# Fitting a nanobody to an anaerobic dehydrogenase

This site on an anaerobic dehydrogenase from the FCB group poses a problem of mixed chemistry. Its strands and loops interleave greasy side chains with polar groups and exposed backbone, so a binder must cover the former without stranding the latter. Every structure and binding outcome described here was computed, not measured.

Target: MNVFAEVEDHPGYYIFKCPGCGLAHYVNTNPEFGIVWQFNGNLVKPTISPSLFVNASGLNPTTPKCHSFIKEGKIEFLNDCTHELAGKIIDLTEI

Starting nanobody: EVQLVESGGGLVQAGGSLRLSCVASGIIVGLHIMAWYRQPPGNERDWVATINNRGTHYADSVKGRFTVSRDNAKNTLYLQMNSLEPEDTATYYCWDDTYEIWGQGTLVTVSS

A model of the two together, with the target as the first chain:
């Protein structure tokens, strides 16, 4: 089943459930909407490039640092994440 | 291009109220983790409030006085500031956690 969903009325904007922080994260592939990621187009086994880094600065005290690669439908958390899945590789779940 | 544009700042007497707006382009305010920060004159930027898919969160210094909200149809983030104090004087910034993008800021001055 799909682990990425395209946002309605925003072609090329995708959302997924992050198992590390429990928040939804966003990946844009449409240059009309700003900074873009490369995406293999596969909603079941997505691969994106480059990495995704939410709250990288740590300035937001209410959310963890969440640094990851998404490859073939798996999320690879780097060791600089501040949540419990830092350094782990987890399958993304149906959205 | 991603842009965050704050407005609604100004001069207000202590005890007064202001509503700040942050109009966004290149991001979807209703989906992203969005926050308000402020930078008092001569000081570091301080976190004020966050809105995400789990709700709203506030710094202790503003709880009960400030409310963050958003209007998804206008792609706009708001900060309602009530019972303002001189210590709330700062430039207020809108922030997006994913892109780590700041707006230009809007100045709030609270006089005694």
């Amino acid at each position: 089943m799909n682990v990425f969903a395209e946002v309605e009325d925003h072609p090329g904007y995708y959302i997924f459930k992050c198992p590390g922080c429990g928040l939804a994260h966003y990946v844009n592939t449409n240059p009309e909407f700003g900074i873009v990621w490369q995406f293999n187009g596969n909603l079941v086994k997505p691969t994106i490039s480059p990495s995704l880094f939410v709250n990288a600065s740590g300035l937001n005290p209410t959310t963890p640092k969440c640094h990851s690669f998404i490859k073939e439908g798996k999320i690879e958390f780097l060791n600089d994440c501040t949540h419990e899945l830092a350094g782990k590789i987890i399958d993304l779940t149906e959205i | 291009e991603v842009q965050l544009v704050e407005s609604g700042g100004g001069l207000v007497q202590a005890g007064g109220s202001l509503r700040l707006s942050c109009v966004a382009s290149g991001i979807i305010v209703g989906l992203h983790i969005m926050a308000w920060y402020r930078q008092p004159p001569g000081n570091e930027r301080d976190w004020v409030a966050t809105i995400n898919n789990r709700g709203t969160h506030y710094a202790d210094s503003v709880k009960g006085r400030f409310t963050v909200s958003r209007d998804n149809a206008k792609n706009t983030l708001y900060l309602q500031m009530n019972s303002l104090e001189p210590e709330d004087t700062a430039t207020y910034y809108c922030w997006d956690d994913t892109y780590e993008i700041w707006g230009q800021g809007t100045l709030v001055t609270v006089s005694s």

Numbering is sequential along each chain rather than by antibody convention. Each variant was made from, and compared with, the baseline, meaning the best design so far.

## 1. Tyr99→Leu

In the binder's CDR3, Tyr99 lay against target Ile35 and Trp37 and hydrogen-bonded to the Ile35 backbone. The leucine variant behaved as an improved binder in the prediction and became the baseline. Leu99 kept only the packing on Ile35, while binder Arg54 traded packing on target Gly22 for a hydrogen bond to its backbone. These contacts do not readily explain the gain.

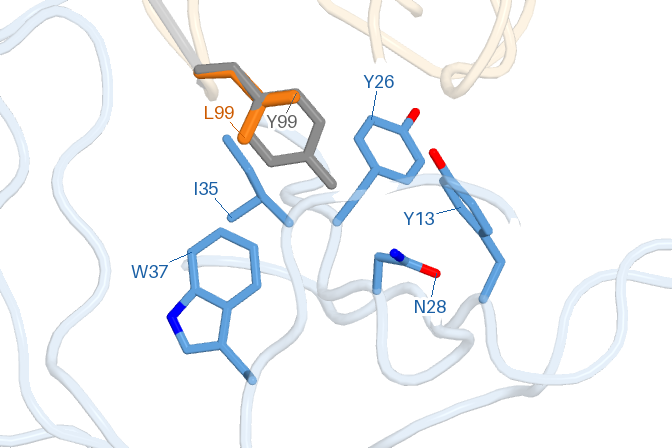
Tyr99→Leu near target Ile35 and Trp37, with the old side chain gray, the new one orange and target residues blue. Here and below, any dashes link polar atoms that lie close in one sampled model; the text counts only contacts that most of the models share.

## 2. Leu31→Phe + Asn53→Ser

Leu31 in CDR1 touched target Val7 and Tyr26, its backbone bonding to the latter; Asn53 in CDR2 grazed target Leu23 and Ala24. This form was predicted to grip more tightly, and both mutations were kept. Phe31 packed on Val7 and Ile15, and Ser53 hydrogen-bonded to the Ala24 backbone. Either the larger hydrophobic face or the new bond could have helped.

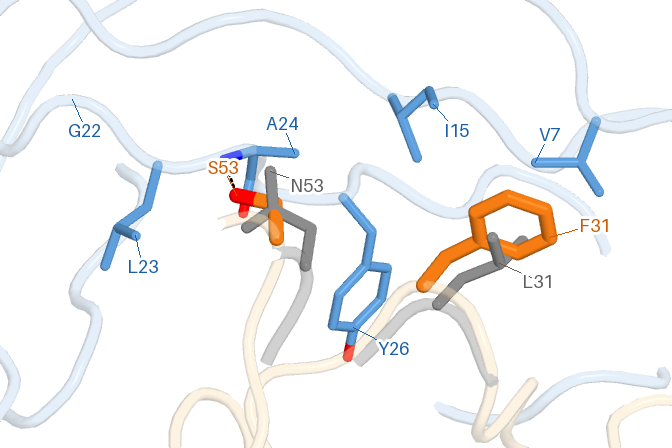
Leu31→Phe + Asn53→Ser with target Val7, Ile15, Ala24 and Tyr26.

## 3. Ile28→His + Ile33→Leu

In CDR1, Ile28 rested on target His10 and Tyr13, while Ile33 brushed several target residues, including Leu23 and Thr63. The pair gave a much weaker predicted hit than the baseline. His28 hydrogen-bonded to His10 but left Tyr13, Leu33 packed on Leu23, and binder Asp97 lost its bond to Thr63. Uncovering Tyr13 may have been costly, though neither mutation can be blamed individually.

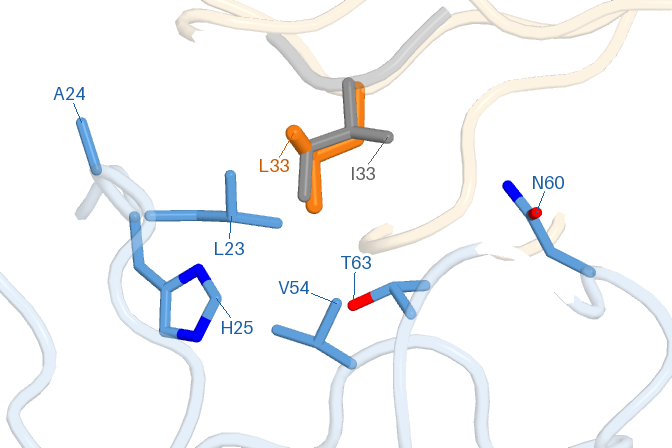
Ile33→Leu among target Leu23, Val54, Asn60 and Thr63.

## 4. Asp97→Arg

Asp97 in CDR3 hydrogen-bonded to target Asn60 and Thr63 and paired backbone to backbone with Asn55. Arginine made a far poorer predicted binder, and no reliable pose emerged. A long, positively charged hydrogen-bond donor presumably could not stand in for a compact acceptor.

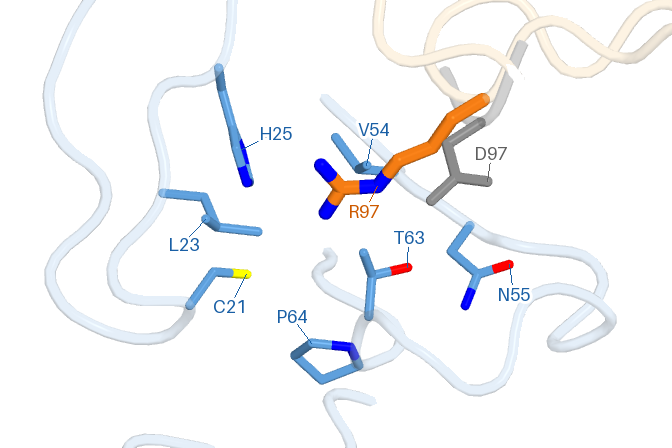
Asp97→Arg near target Val54, Asn55 and Thr63.

## 5. Glu100→Ile

Glu100 in CDR3 lay along target Asn55, Ala56 and Ser57, bonding to the backbone of the last two and to the serine hydroxyl. Isoleucine probably left the binder holding on far less tightly, according to the prediction. It packed on Asn55 and Ala56 but could make none of those bonds, a likely cause of the drop. Binder Thr50 also lost hold of target Thr62.

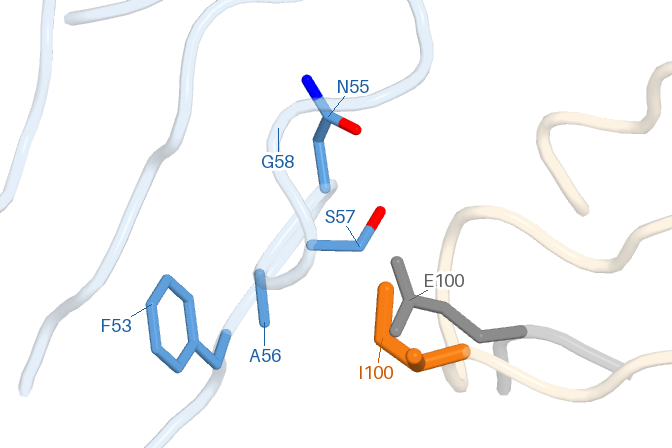
Glu100→Ile beside target Asn55, Ala56 and Ser57.

## 6. Ile28→Asn

Ile28 offered a purely hydrocarbon side chain to target His10 and Tyr13. The asparagine variant was modelled as a severely compromised binder. Asn28 hydrogen-bonded to His10 and, through its backbone, to Tyr13, but no longer packed on the tyrosine. Polar bonds seemed a poor substitute for covering that ring.

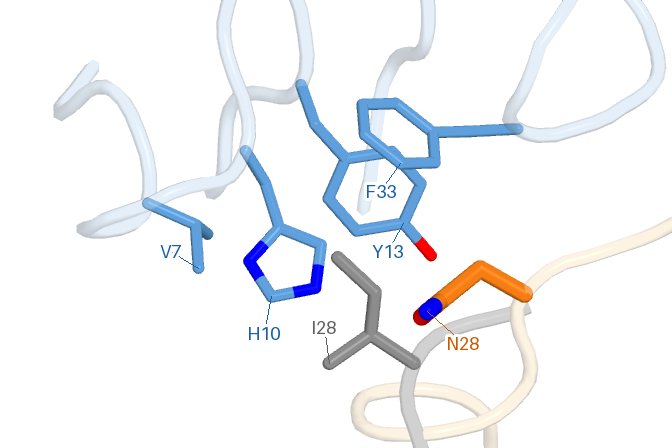
Ile28→Asn with target His10 and Tyr13.

## 7. Arg54→Lys + Thr98→Ile

Arg54 in CDR2 touched target Gly22 and Leu23 and bonded to the Gly22 backbone; Thr98 in CDR3 touched target Tyr26. This form was expected to grip about as tightly as the baseline and was not adopted. Lys54 kept the packing without the bond, while Ile98 additionally reached target Leu52 and Val54. The effects may have cancelled, or both may have been small.

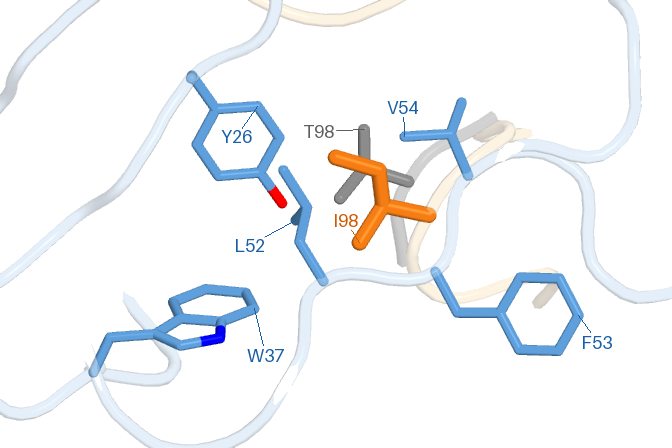
Thr98→Ile near target Tyr26, Leu52 and Val54.

## 8. Ser53→Ile + Arg54→Phe

These CDR2 neighbours hydrogen-bonded to target backbone, Ser53 at Ala24 and Arg54 at Gly22. The double mutant was a far weaker hit in the prediction. Ile53 hardly reached Ala24, Phe54 packed only on target Leu23, and both bonds disappeared. Hydrophobic side chains probably left that backbone unsatisfied, although their separate costs are unknown.

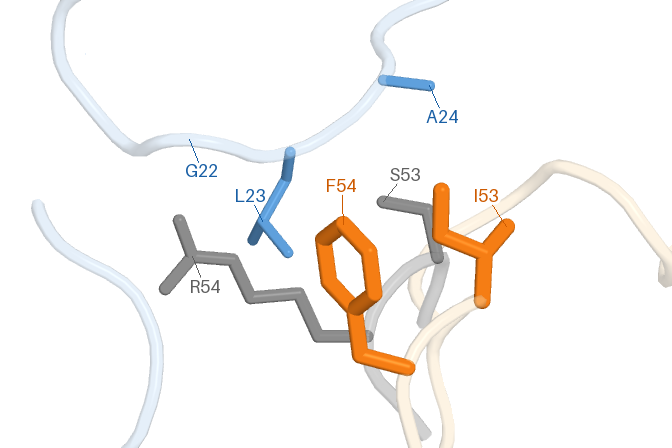
Ser53→Ile + Arg54→Phe against target Gly22, Leu23 and Ala24.

## 9. His32→Gln

His32 in CDR1 hydrogen-bonded to target Tyr13 and packed on Tyr26. Glutamine was predicted to be on par with the baseline, so histidine stayed. Gln32 preserved both interactions and added a bond to Tyr26, suggesting that an amide could do the imidazole's job and that the extra bond bought little.

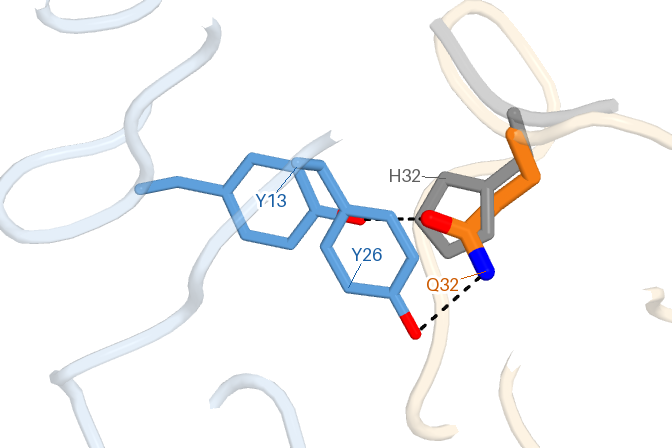
His32→Gln with target Tyr13 and Tyr26.

## 10. Glu100→Leu

The Glu100 carboxylate engaged the target loop at Ala56 and Ser57. With leucine, predicted binding was far looser, and the complex could not be placed with confidence. Together with the isoleucine result, this suggested that the loop needed a hydrogen-bond acceptor, which neither hydrocarbon could supply.

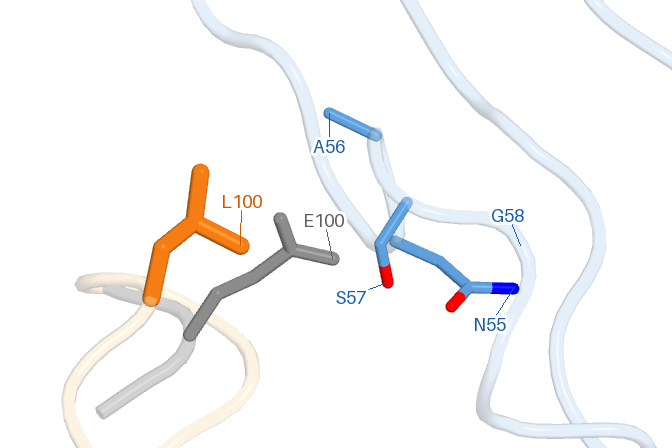
Glu100→Leu near target Asn55, Ala56 and Ser57.

## 11. Ile28→Leu + Ser53→Asp

Ile28 covered target His10 and Tyr13, and Ser53 bonded to the backbone of target Ala24. The variant behaved as the baseline's equivalent in the model and was set aside. Leu28 still covered both rings, and Asp53 retained the Ala24 bond while touching target Leu23. Each replacement apparently preserved the chemistry that mattered.

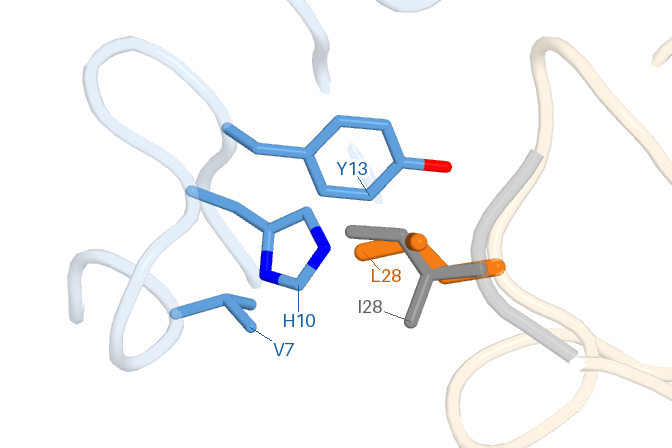
Ile28→Leu beside target His10 and Tyr13.

## 12. Ile28→Tyr

Ile28 met the target only at His10 and Tyr13. The tyrosine form was predicted to grip more tightly and became the baseline. Tyr28 packed on both and on target Phe33, while its backbone bonded to Tyr13 and to the Phe33 backbone. Nearby, binder Ile27 reached target Gly34, and binder Gly30 bonded to Tyr13. The large ring probably helped seat CDR1 against this aromatic cluster.

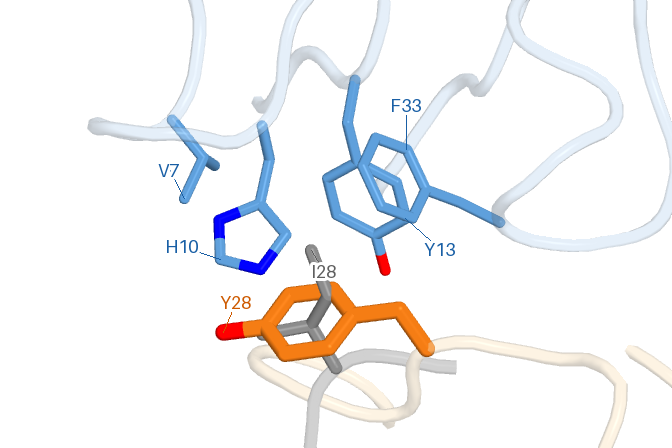
Ile28→Tyr among target His10, Tyr13 and Phe33.

## 13. Asp97→Asn

Asp97 presented its carboxylate to target Asn60 and Thr63. The neutral amide gave a comparable predicted hit, and aspartate was retained. Asn97 hydrogen-bonded to target Asn55 and Asn60, although the Thr63 bond was lost, as was binder Thr50's contact with target Thr62. Set beside arginine, this implied that compact size and hydrogen bonding mattered more than negative charge.

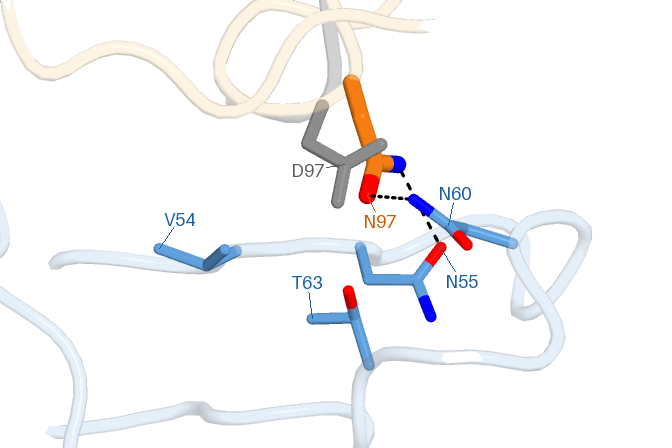
Asp97→Asn with target Asn55, Asn60 and Thr63.

## 14. Thr98→Tyr

Thr98 packed on target Tyr26 alone. Tyrosine made a better predicted binder and was carried forward. Tyr98 packed on target His25, Tyr26 and Val54 and hydrogen-bonded to His25, although binder Leu99 came away from target Ile35. Isoleucine had also extended the packing, alongside Arg54→Lys, without net benefit, so the combination of ring and polar tip may have been the advantage.

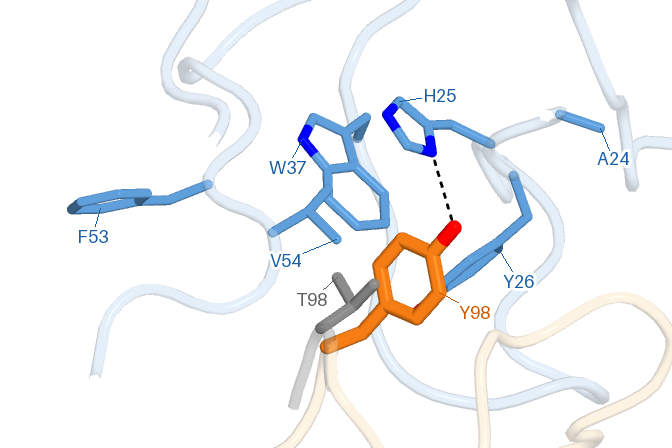
Thr98→Tyr against target His25, Tyr26 and Val54.

## 15. Ile33→Met

Ile33 made only glancing contacts with the target, among them Leu23, Val54 and Thr63. Methionine probably left the binder holding less tightly, by the prediction, and was dropped. Met33 packed more closely on those residues, so the contacts do not explain the decline. Ordering a more flexible side chain may have carried a cost.

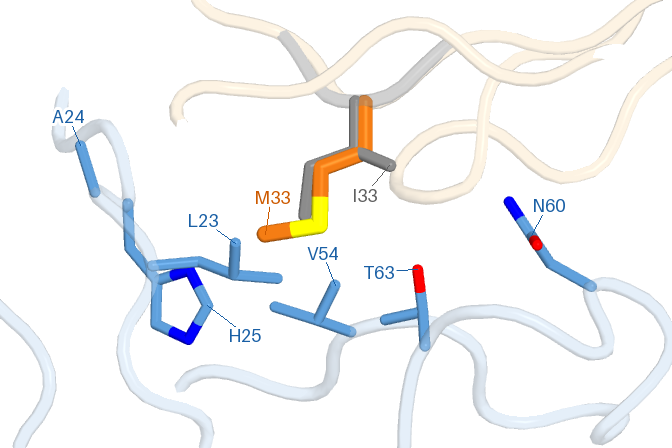
Ile33→Met among target Leu23, Val54 and Thr63.

## 16. Tyr28→Pro + Thr50→Ile

Tyr28 engaged target His10, Tyr13 and Phe33; Thr50 in CDR2 hydrogen-bonded to target Asn60 and Thr62. The variant was modelled as a badly compromised binder. Pro28 still touched His10 and Tyr13 but lost Phe33 and the backbone bonds, while Ile50 packed on target Asn60, Pro61 and Thr62 without bonding. Proline lacks a backbone NH and isoleucine a hydroxyl, so either could have been responsible.

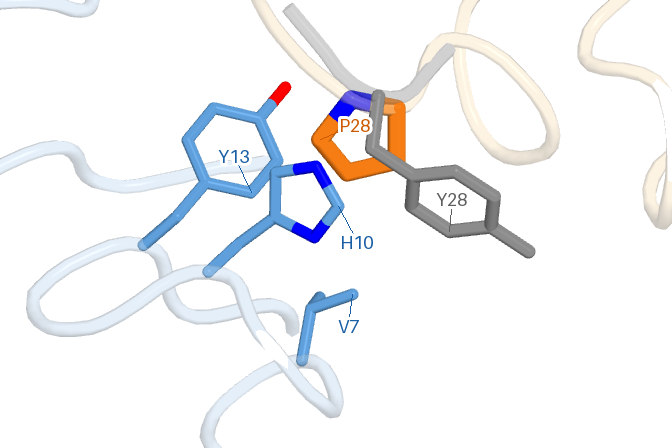
Tyr28→Pro near target His10 and Tyr13, with the old binder laid onto the new pose.

## 17. Phe31→Leu

Phe31 rested on target Val7 and Ile15. The form with leucine restored was predicted to grip far less tightly. Leu31 kept Val7 but exchanged Ile15 for target His10 and Tyr13. Binder Ile27 lost its packing, and Tyr28 its backbone bond to Tyr13. This isolated the value of phenylalanine, at least in this background, where it seemed both to reach Ile15 and to position CDR1.

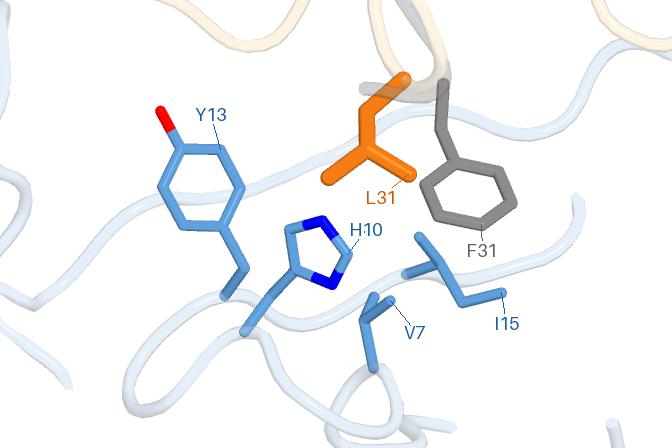
Phe31→Leu with target Val7, His10, Tyr13 and Ile15.

## What the target wants

The best design was variant 14, carrying Ile28→Tyr + Leu31→Phe + Asn53→Ser + Thr98→Tyr + Tyr99→Leu. Its modelled interface was confident, and its predicted binding far better than that of the starting nanobody.

Final nanobody: EVQLVESGGGLVQAGGSLRLSCVASGIYVGFHIMAWYRQPPGNERDWVATINSRGTHYADSVKGRFTVSRDNAKNTLYLQMNSLEPEDTATYYCWDDYLEIWGQGTLVTVSS

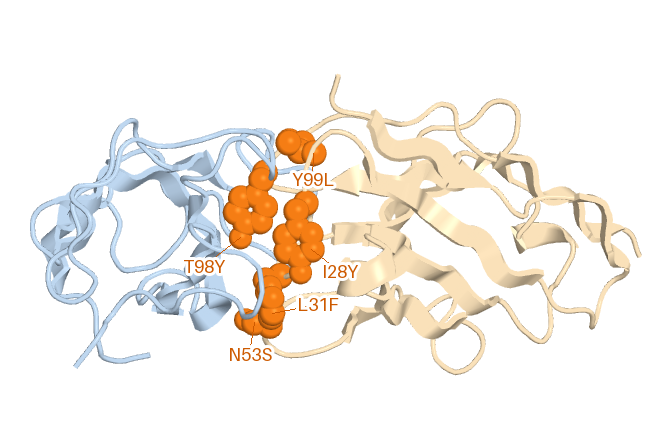
The final complex, with the target pale blue, the binder pale orange and side chains that differ from the start as orange spheres.

The predictions favored aromatics at three binder positions: Tyr28 against target His10, Tyr13 and Phe33; Phe31 against target Val7 and Ile15; and Tyr98 against target His25, Tyr26 and Val54. Leucine was preferred to tyrosine at 99, for unclear reasons.

Elsewhere they favored hydrogen bonding: glutamate at binder position 100 for target Ala56 and Ser57, aspartate or asparagine at 97 for target Asn60, and histidine or glutamine at 32 for target Tyr13. Paired mutations pointed less firmly to serine or aspartate at 53, arginine or lysine at 54, and threonine at 50. Framework Tyr37 and Trp47, never varied, met the target loop from Leu59 to Thr62.

The predictions argued against a small polar residue at binder position 28, leucine at 31, methionine at 33 and arginine at 97, and against hydrocarbons replacing side chains that bonded to target backbone, most clearly at 100.